# Designing a minibinder for a branched-chain amino acid aminotransferase

The target is branched-chain amino acid aminotransferase from Heyndrickxia.

Target sequence: MLGKNLKTYIENQKDTIIILCKQEIAYLERYKDFFKDAVREKEIVEKEGTARFADASIERCSKEADETLAVETAAFLNEPVIYLKKHRKEYVYIVSDWFGIIGVDGIALELDDVFGHYNCMLGLKVQKKYGPAIQTGLSELLEGDGKGEILFDGNEGIWDVNFPLNDVPGFREEMPLMEAFVKMYEVLFALQEKLEKMS

Starting binder: SKVMTQEELREFYQDTIRKAQKVIELVEDEDIKARLKDAYERTKKAYEENAGNLSQKIGREFYKELRKLYAEALFLRRREHR

Computed backbone of the complex, before any changes:
Amino acid sequence: MLGKNLKTYIENQKDTIIILCKQEIAYLERYKDFFKDAVREKEIVEKEGTARFADASIERCSKEADETLAVETAAFLNEPVIYLKKHRKEYVYIVSDWFGIIGVDGIALELDDVFGHYNCMLGLKVQKKYGPAIQTGLSELLEGDGKGEILFDGNEGIWDVNFPLNDVPGFREEMPLMEAFVKMYEVLFALQEKLEKMS
Amino acid sequence: SKVMTQEELREFYQDTIRKAQKVIELVEDEDIKARLKDAYERTKKAYEENAGNLSQKIGREFYKELRKLYAEALFLRRREHR
Repeated sequence: MLGKNLKTYIENQKDTIIILCKQEIAYLERYKDFFKDAVREKEIVEKEGTARFADASIERCSKEADETLAVETAAFLNEPVIYLKKHRKEYVYIVSDWFGIIGVDGIALELDDVFGHYNCMLGLKVQKKYGPAIQTGLSELLEGDGKGEILFDGNEGIWDVNFPLNDVPGFREEMPLMEAFVKMYEVLFALQEKLEKMS
Repeated sequence: SKVMTQEELREFYQDTIRKAQKVIELVEDEDIKARLKDAYERTKKAYEENAGNLSQKIGREFYKELRKLYAEALFLRRREHR
């Protein structure tokens, strides 16, 4: 769960300076005793949520061929979300080492060809028994009628998750992709907090 | 508002039917496609038989079912490339 994942992330850092963001730091402060040995002789430096994507793997992919069109640098995340409406045959796929904290394998973002929403699609590494809690948690975190769809993948032992970026608080179609992924991470972090409290 | 007029419900049902047709064309998995076709036919029947007295609850349930089946198809696509 979230606590163990964050502890593992910290322990795997090779540097004595550990960069974390507001959400991870607040969690560390709340559970200081659990992290005592992991943070010993280390310096925690706070950065903005954009730091989570500084070394991310960023791919522009073809929907039709389902293949990578280009590997992009972080500069690509300055493009607005509406980029996907102007390039309907593409989707964006991002992987970050930070996703291990929230139990996420990677995030695909694409404009839905039928419904016109921006789909946030990911694999969530939590036990099958959490299905109802994931659905309830998304409903609480998303605006409007947004709750997304989930399906357990019994072969991989993970949840497939799809939720509309449009229902994430603060959504604007002109916002940078960077802002969108920061907000997606924050939703998923809050979801993990909700799931952990139920366990 | 939360409550739709009959005119708004007609448009909602028509939109749902149109989206179902589009999803059926896009989905390749035969089992999901068959379930989509069944939902589509049930939606059309409700729309045709209840003109002027459309149910908002039933219409929203059809839309939700369509969204769920389409999401399942998208998940299968993603699993194949995971």

Every structure and binding outcome here comes from computation rather than experiment.

## Along the binder's third helix

What does Y70F/R79K do to the starting design? Predicted binding stays about the same, so the start remains the current lead. Phe70 keeps the tyrosine's contacts with target Asp112, Val114 and Phe115. Lys79 loses a backbone hydrogen bond to target Phe152 and the binder shifts, but the salt bridges to target Asp153 and Asp160 survive, which may explain the tolerance.

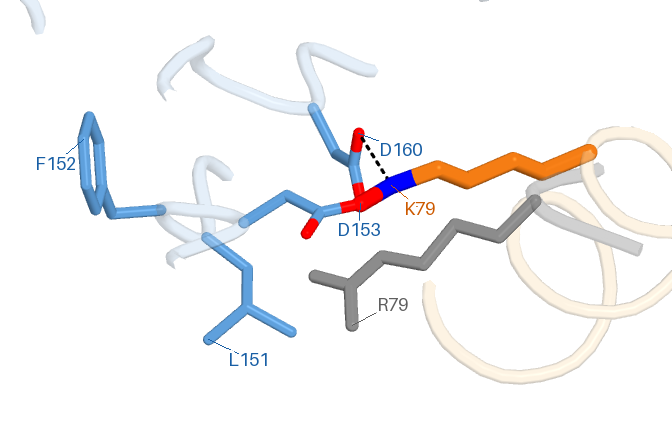
R79K beside target Phe152, Asp153 and Asp160, with the old side chain gray, the new one orange and target residues blue. In every panel, a dashed line is a polar contact in that particular model; the discussion ignores those that don't recur across predictions.

How does K68R/L69I/R78F fare? It is predicted to bind better and becomes the current lead. Arg78 lay against target Met121 and Leu122, and Phe78 adds Tyr93 and Ala108, a patch that plausibly prefers a nonpolar partner. Arg68 settles closer against target Glu149, while position 69 still makes no lasting contact. The trial cannot divide the credit among them.

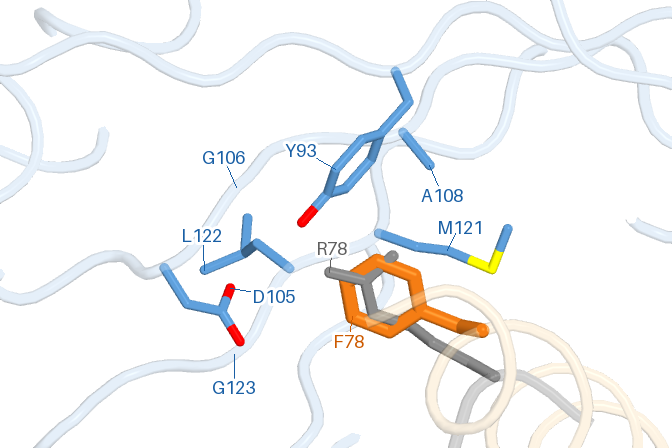
R78F among target Tyr93, Ala108, Met121 and Leu122.

What happens with Y70F/R77N? Computed binding goes down sharply. Phe70 preserves the contacts with target Asp112 and Phe115, but the short, neutral Asn77 gives up a salt bridge to target Glu110 and only grazes Asp66. Since Y70F was tolerated in another pairing, the lost bridge is the likelier cause.

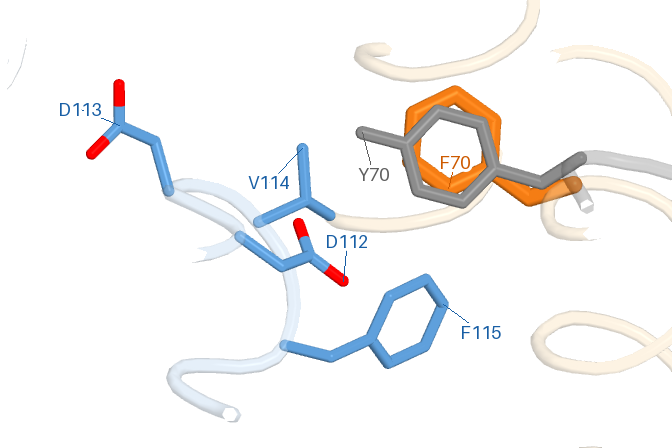
Y70F next to target Asp112, Val114 and Phe115.

## The first helix and the target's Val114 loop

What is the effect of K19R/L26G? The pair is predicted to destabilize the complex greatly. Lys19 rested on target Val114 and Phe115; Arg19 hydrogen-bonds to the Val114 backbone but leaves Phe115. Gly26 loses the leucine's faint contact with this loop, and binder Lys22 also lets go of Val114. Glycine may loosen the helix, though neither substitution is tested alone.

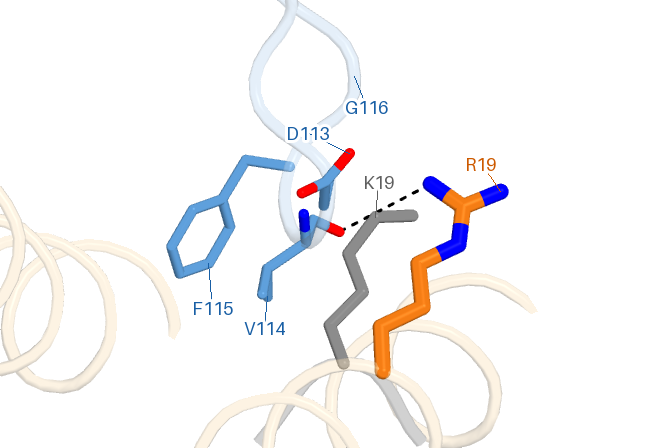
K19R near target Val114 and Phe115, with the old binder laid onto the new pose.

And L26E/Y47L? This variant is predicted to bind worse. Leu26 brushed target Asp113 and Val114, whereas Glu26 brushes only Val114. Binder position 47, in the second helix, has no steady hold on the target in either form. These small changes explain little, though repulsion from target Asp113 or altered packing within the binder could contribute.

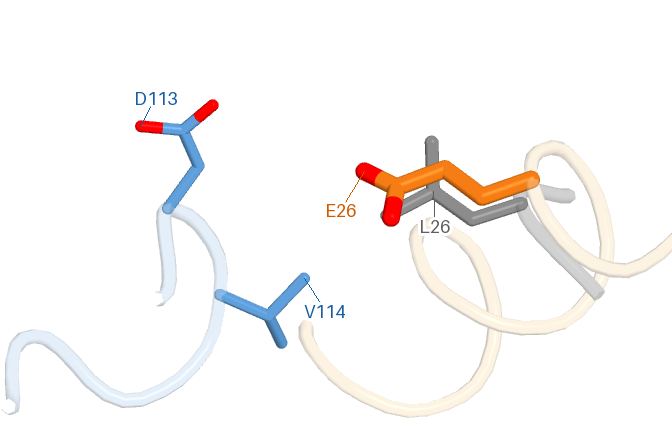
L26E beside target Asp113 and Val114.

## The third helix and the binder's C-terminal end

Where does R67N/R77E/R82S take the design? It is far less likely to bind, by the model. Asn67 still touches target Phe115 but loses a hydrogen bond to His117. Glu77 forfeits the salt bridge to target Glu110, and Ser82 those to target Asp105 and Asp160. Stripping positive charge from a helix facing so many acidic groups is a plausible cause.

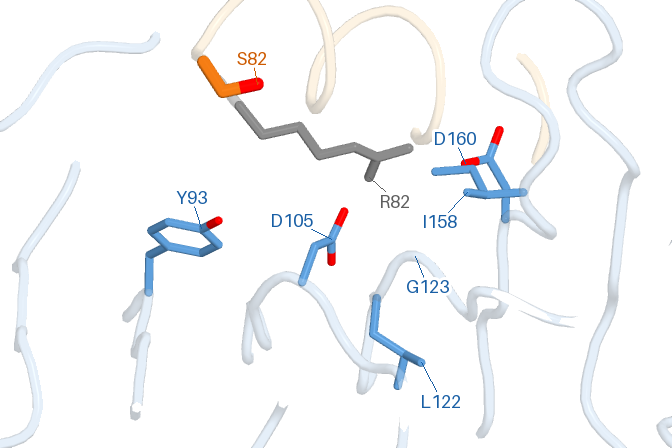
R82S near target Asp105, Ile158 and Asp160.

How does the complex respond to K22Q/Y70F/F75R? Computed binding drops steeply. Phe75 spread across target Glu149, Ile150, Leu151, Asp160, Val161 and Asn162. Arg75 turns toward target Met121 and Leu122, bonding to the Leu122 backbone and pairing with Asp160, while Gln22 nearly loses target Val114. The new polar links probably cannot replace the ring's broad packing, although F75R is not isolated here.

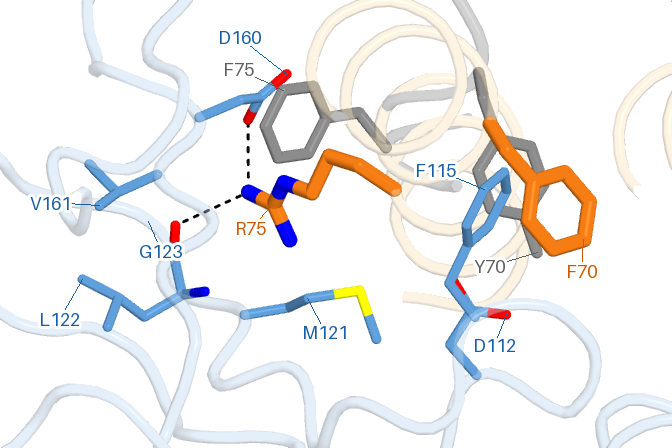
F75R and Y70F with target Asp112, Phe115, Met121, Leu122 and Asp160.

What does H81M do by itself? Predicted binding is essentially unchanged, and the current lead stands. His81 hydrogen-bonded to target Glu59 and Tyr91 and touched Cys61 and Tyr93; Met81 simply leans on target Asp66 and Tyr91. Those hydrogen bonds therefore seem dispensable.

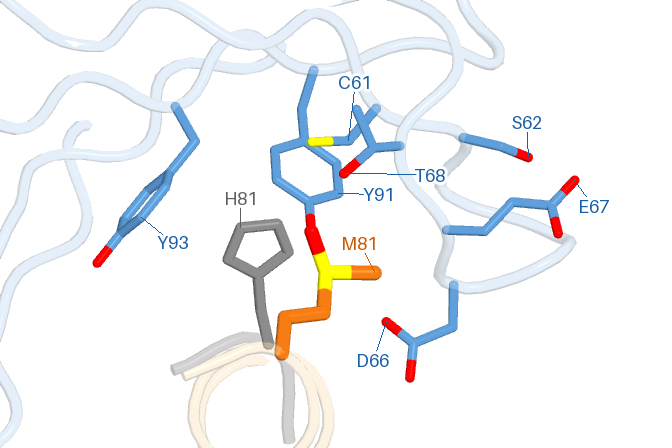
H81M among target Cys61, Asp66, Tyr91 and Tyr93.

What about R79Y alone? The substitution is predicted to destabilize the complex. Arg79 formed salt bridges with target Asp153 and Asp160, while Tyr79 instead hydrogen-bonds to target Glu156. Together with the tolerated lysine, this suggests that the acidic pair favors a positive charge over a neutral hydrogen-bond donor.

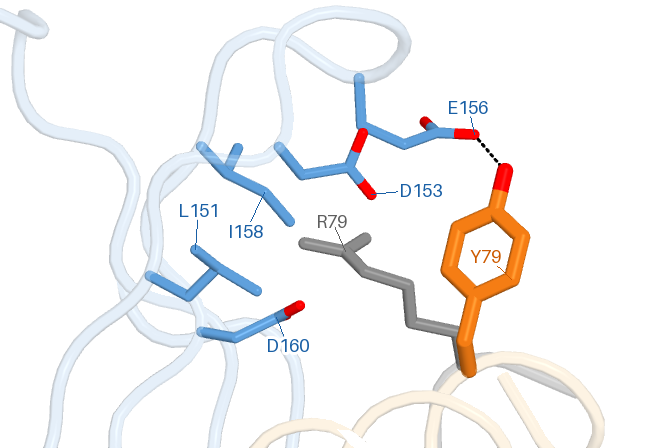
R79Y near target Asp153, Glu156 and Asp160.

How does K19L/R68K/F78W compare with the current lead? It is predicted to bind worse. Leu19 retains target Val114 and Phe115, but Lys68 hardly reaches target Glu149. Trp78 keeps target Tyr93, Ala108 and Met121 while losing Leu122. The bulkier ring may fit poorly, or the weaker contact at binder position 68 may matter.

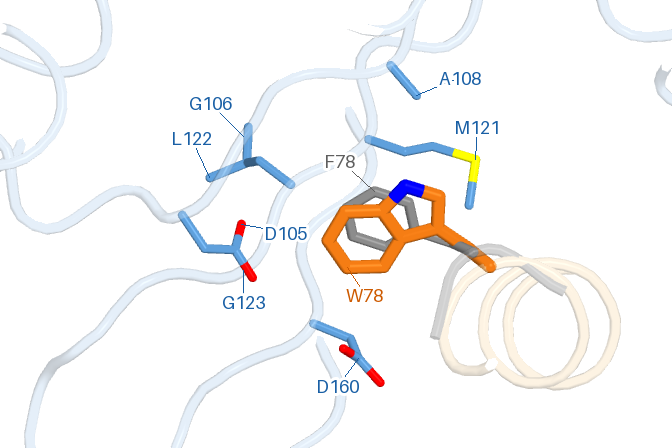
F78W beside target Ala108, Met121 and Leu122.

What comes of Y63A/R79Y? Computed binding goes down. Ala63 no longer reaches target Phe115, against which the tyrosine packed. Tyr79 now hydrogen-bonds to target Asp160 but again lacks the salt bridges. Because R79Y is unfavorable alone, this trial cannot show what Y63A costs.

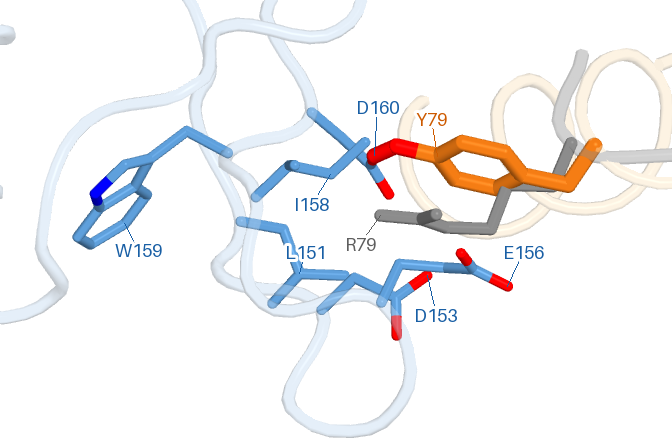
R79Y with target Asp153, Ile158 and Asp160.

Does K22D/V23L/H81Y change anything? By the model, the variant is about as likely to bind, and it is not carried forward. Asp22 stays on target Val114, and Leu23 extends from Val114 to target Phe115, which binder Leu66 releases. Tyr81 keeps the hydrogen bond to target Glu59 and trades the one to Tyr91 for Thr68. Gains and losses may simply balance.

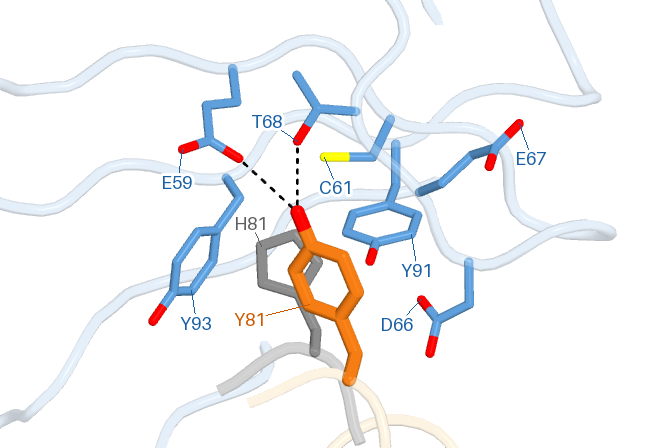
H81Y among target Glu59, Asp66, Thr68 and Tyr91.

## Nonpolar contacts across the interface

What does F78L bring? It is predicted to stabilize the complex and gives the new current lead. Leu78 drops the ring's contacts with target Tyr93 and Ala108 but holds Met121 and Leu122. Elsewhere, binder Arg67 gains a salt bridge to target Glu149, and binder Leu74 meets target Met121. The smaller nonpolar side chain may let the helix seat more comfortably.

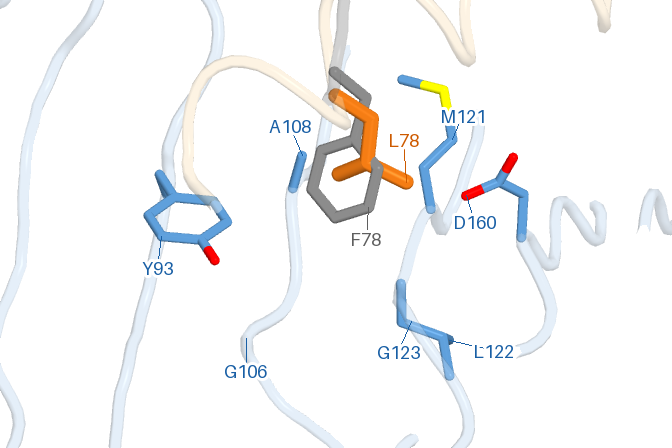
F78L near target Tyr93, Ala108, Met121 and Leu122.

How does K19Q/V23A perform on that background? Computed binding goes up, and both substitutions join the current lead. As before, binder position 19 touches target Val114 and Phe115, and position 23 touches Val114, so the direct contacts do not explain the gain. Binder Tyr70 now reaches target Val114 and binder Arg67 packs against target Glu149, perhaps reflecting a closer fit.

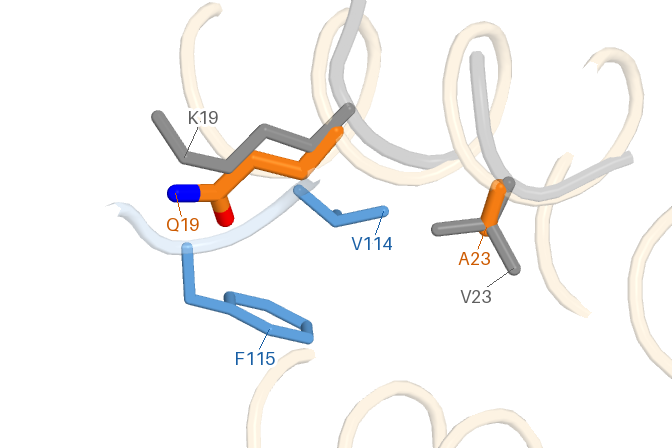
K19Q and V23A beside target Val114 and Phe115.

What does adding a hydroxyl through F75Y do? The design is predicted to bind worse, so phenylalanine stays. Tyr75 gains hydrogen bonds to the backbone of target Val161 and Asn162 but loses Ile150 and Leu151. The salt bridge from binder Arg67 to target Glu149 also disappears. Nonpolar packing seems more valuable here than added hydrogen bonds.

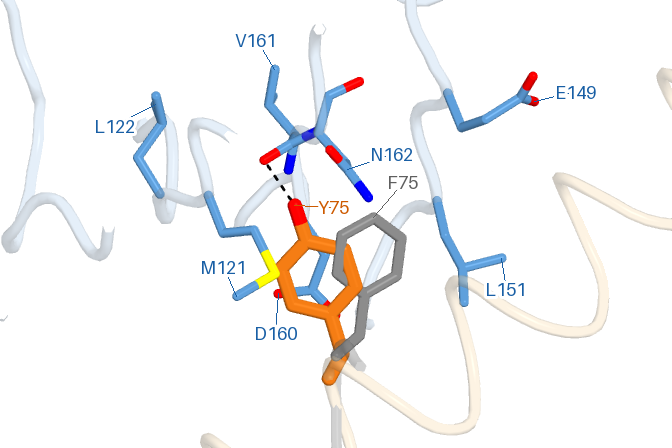
F75Y among target Leu151, Asp160, Val161 and Asn162.

## The interface as a whole

The best design of the series carries K19Q/V23A/K68R/L69I/R78L and is predicted to bind far better than the start.

Final binder: SKVMTQEELREFYQDTIRQAQKAIELVEDEDIKARLKDAYERTKKAYEENAGNLSQKIGREFYKELRRIYAEALFLRLREHR

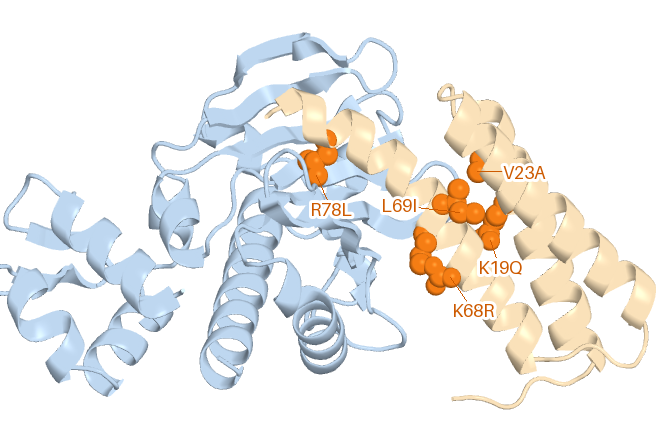
The final complex, with the target pale blue, the binder pale orange and side chains that differ from the start as orange spheres.

The predictions favor a binder whose third helix lays nonpolar side chains across the target's strands. Phenylalanine suits position 75, against target Ile150, Leu151 and Val161, and leucine suits position 78, against target Met121 and Leu122. Positive charges surround them: binder Arg67 pairs with target Glu149, Arg77 with target Glu110, Arg79 with target Asp153 and Asp160, and Arg82 with those two and Asp105.

Around the target's Val114 and Phe115, the model favors binder Gln19 and Ala23 as a pair, alongside packing from binder Lys22, Tyr63, Leu66 and Tyr70. Binder position 81 appears permissive.

The clearest things to avoid in the binder are tyrosine at 75 or 79 and, relative to leucine, phenylalanine at 78. Combined substitutions also argue, less directly, against losing the positive charge at 77, placing arginine at 75 or tryptophan at 78, and replacing Leu26 with glycine or glutamate.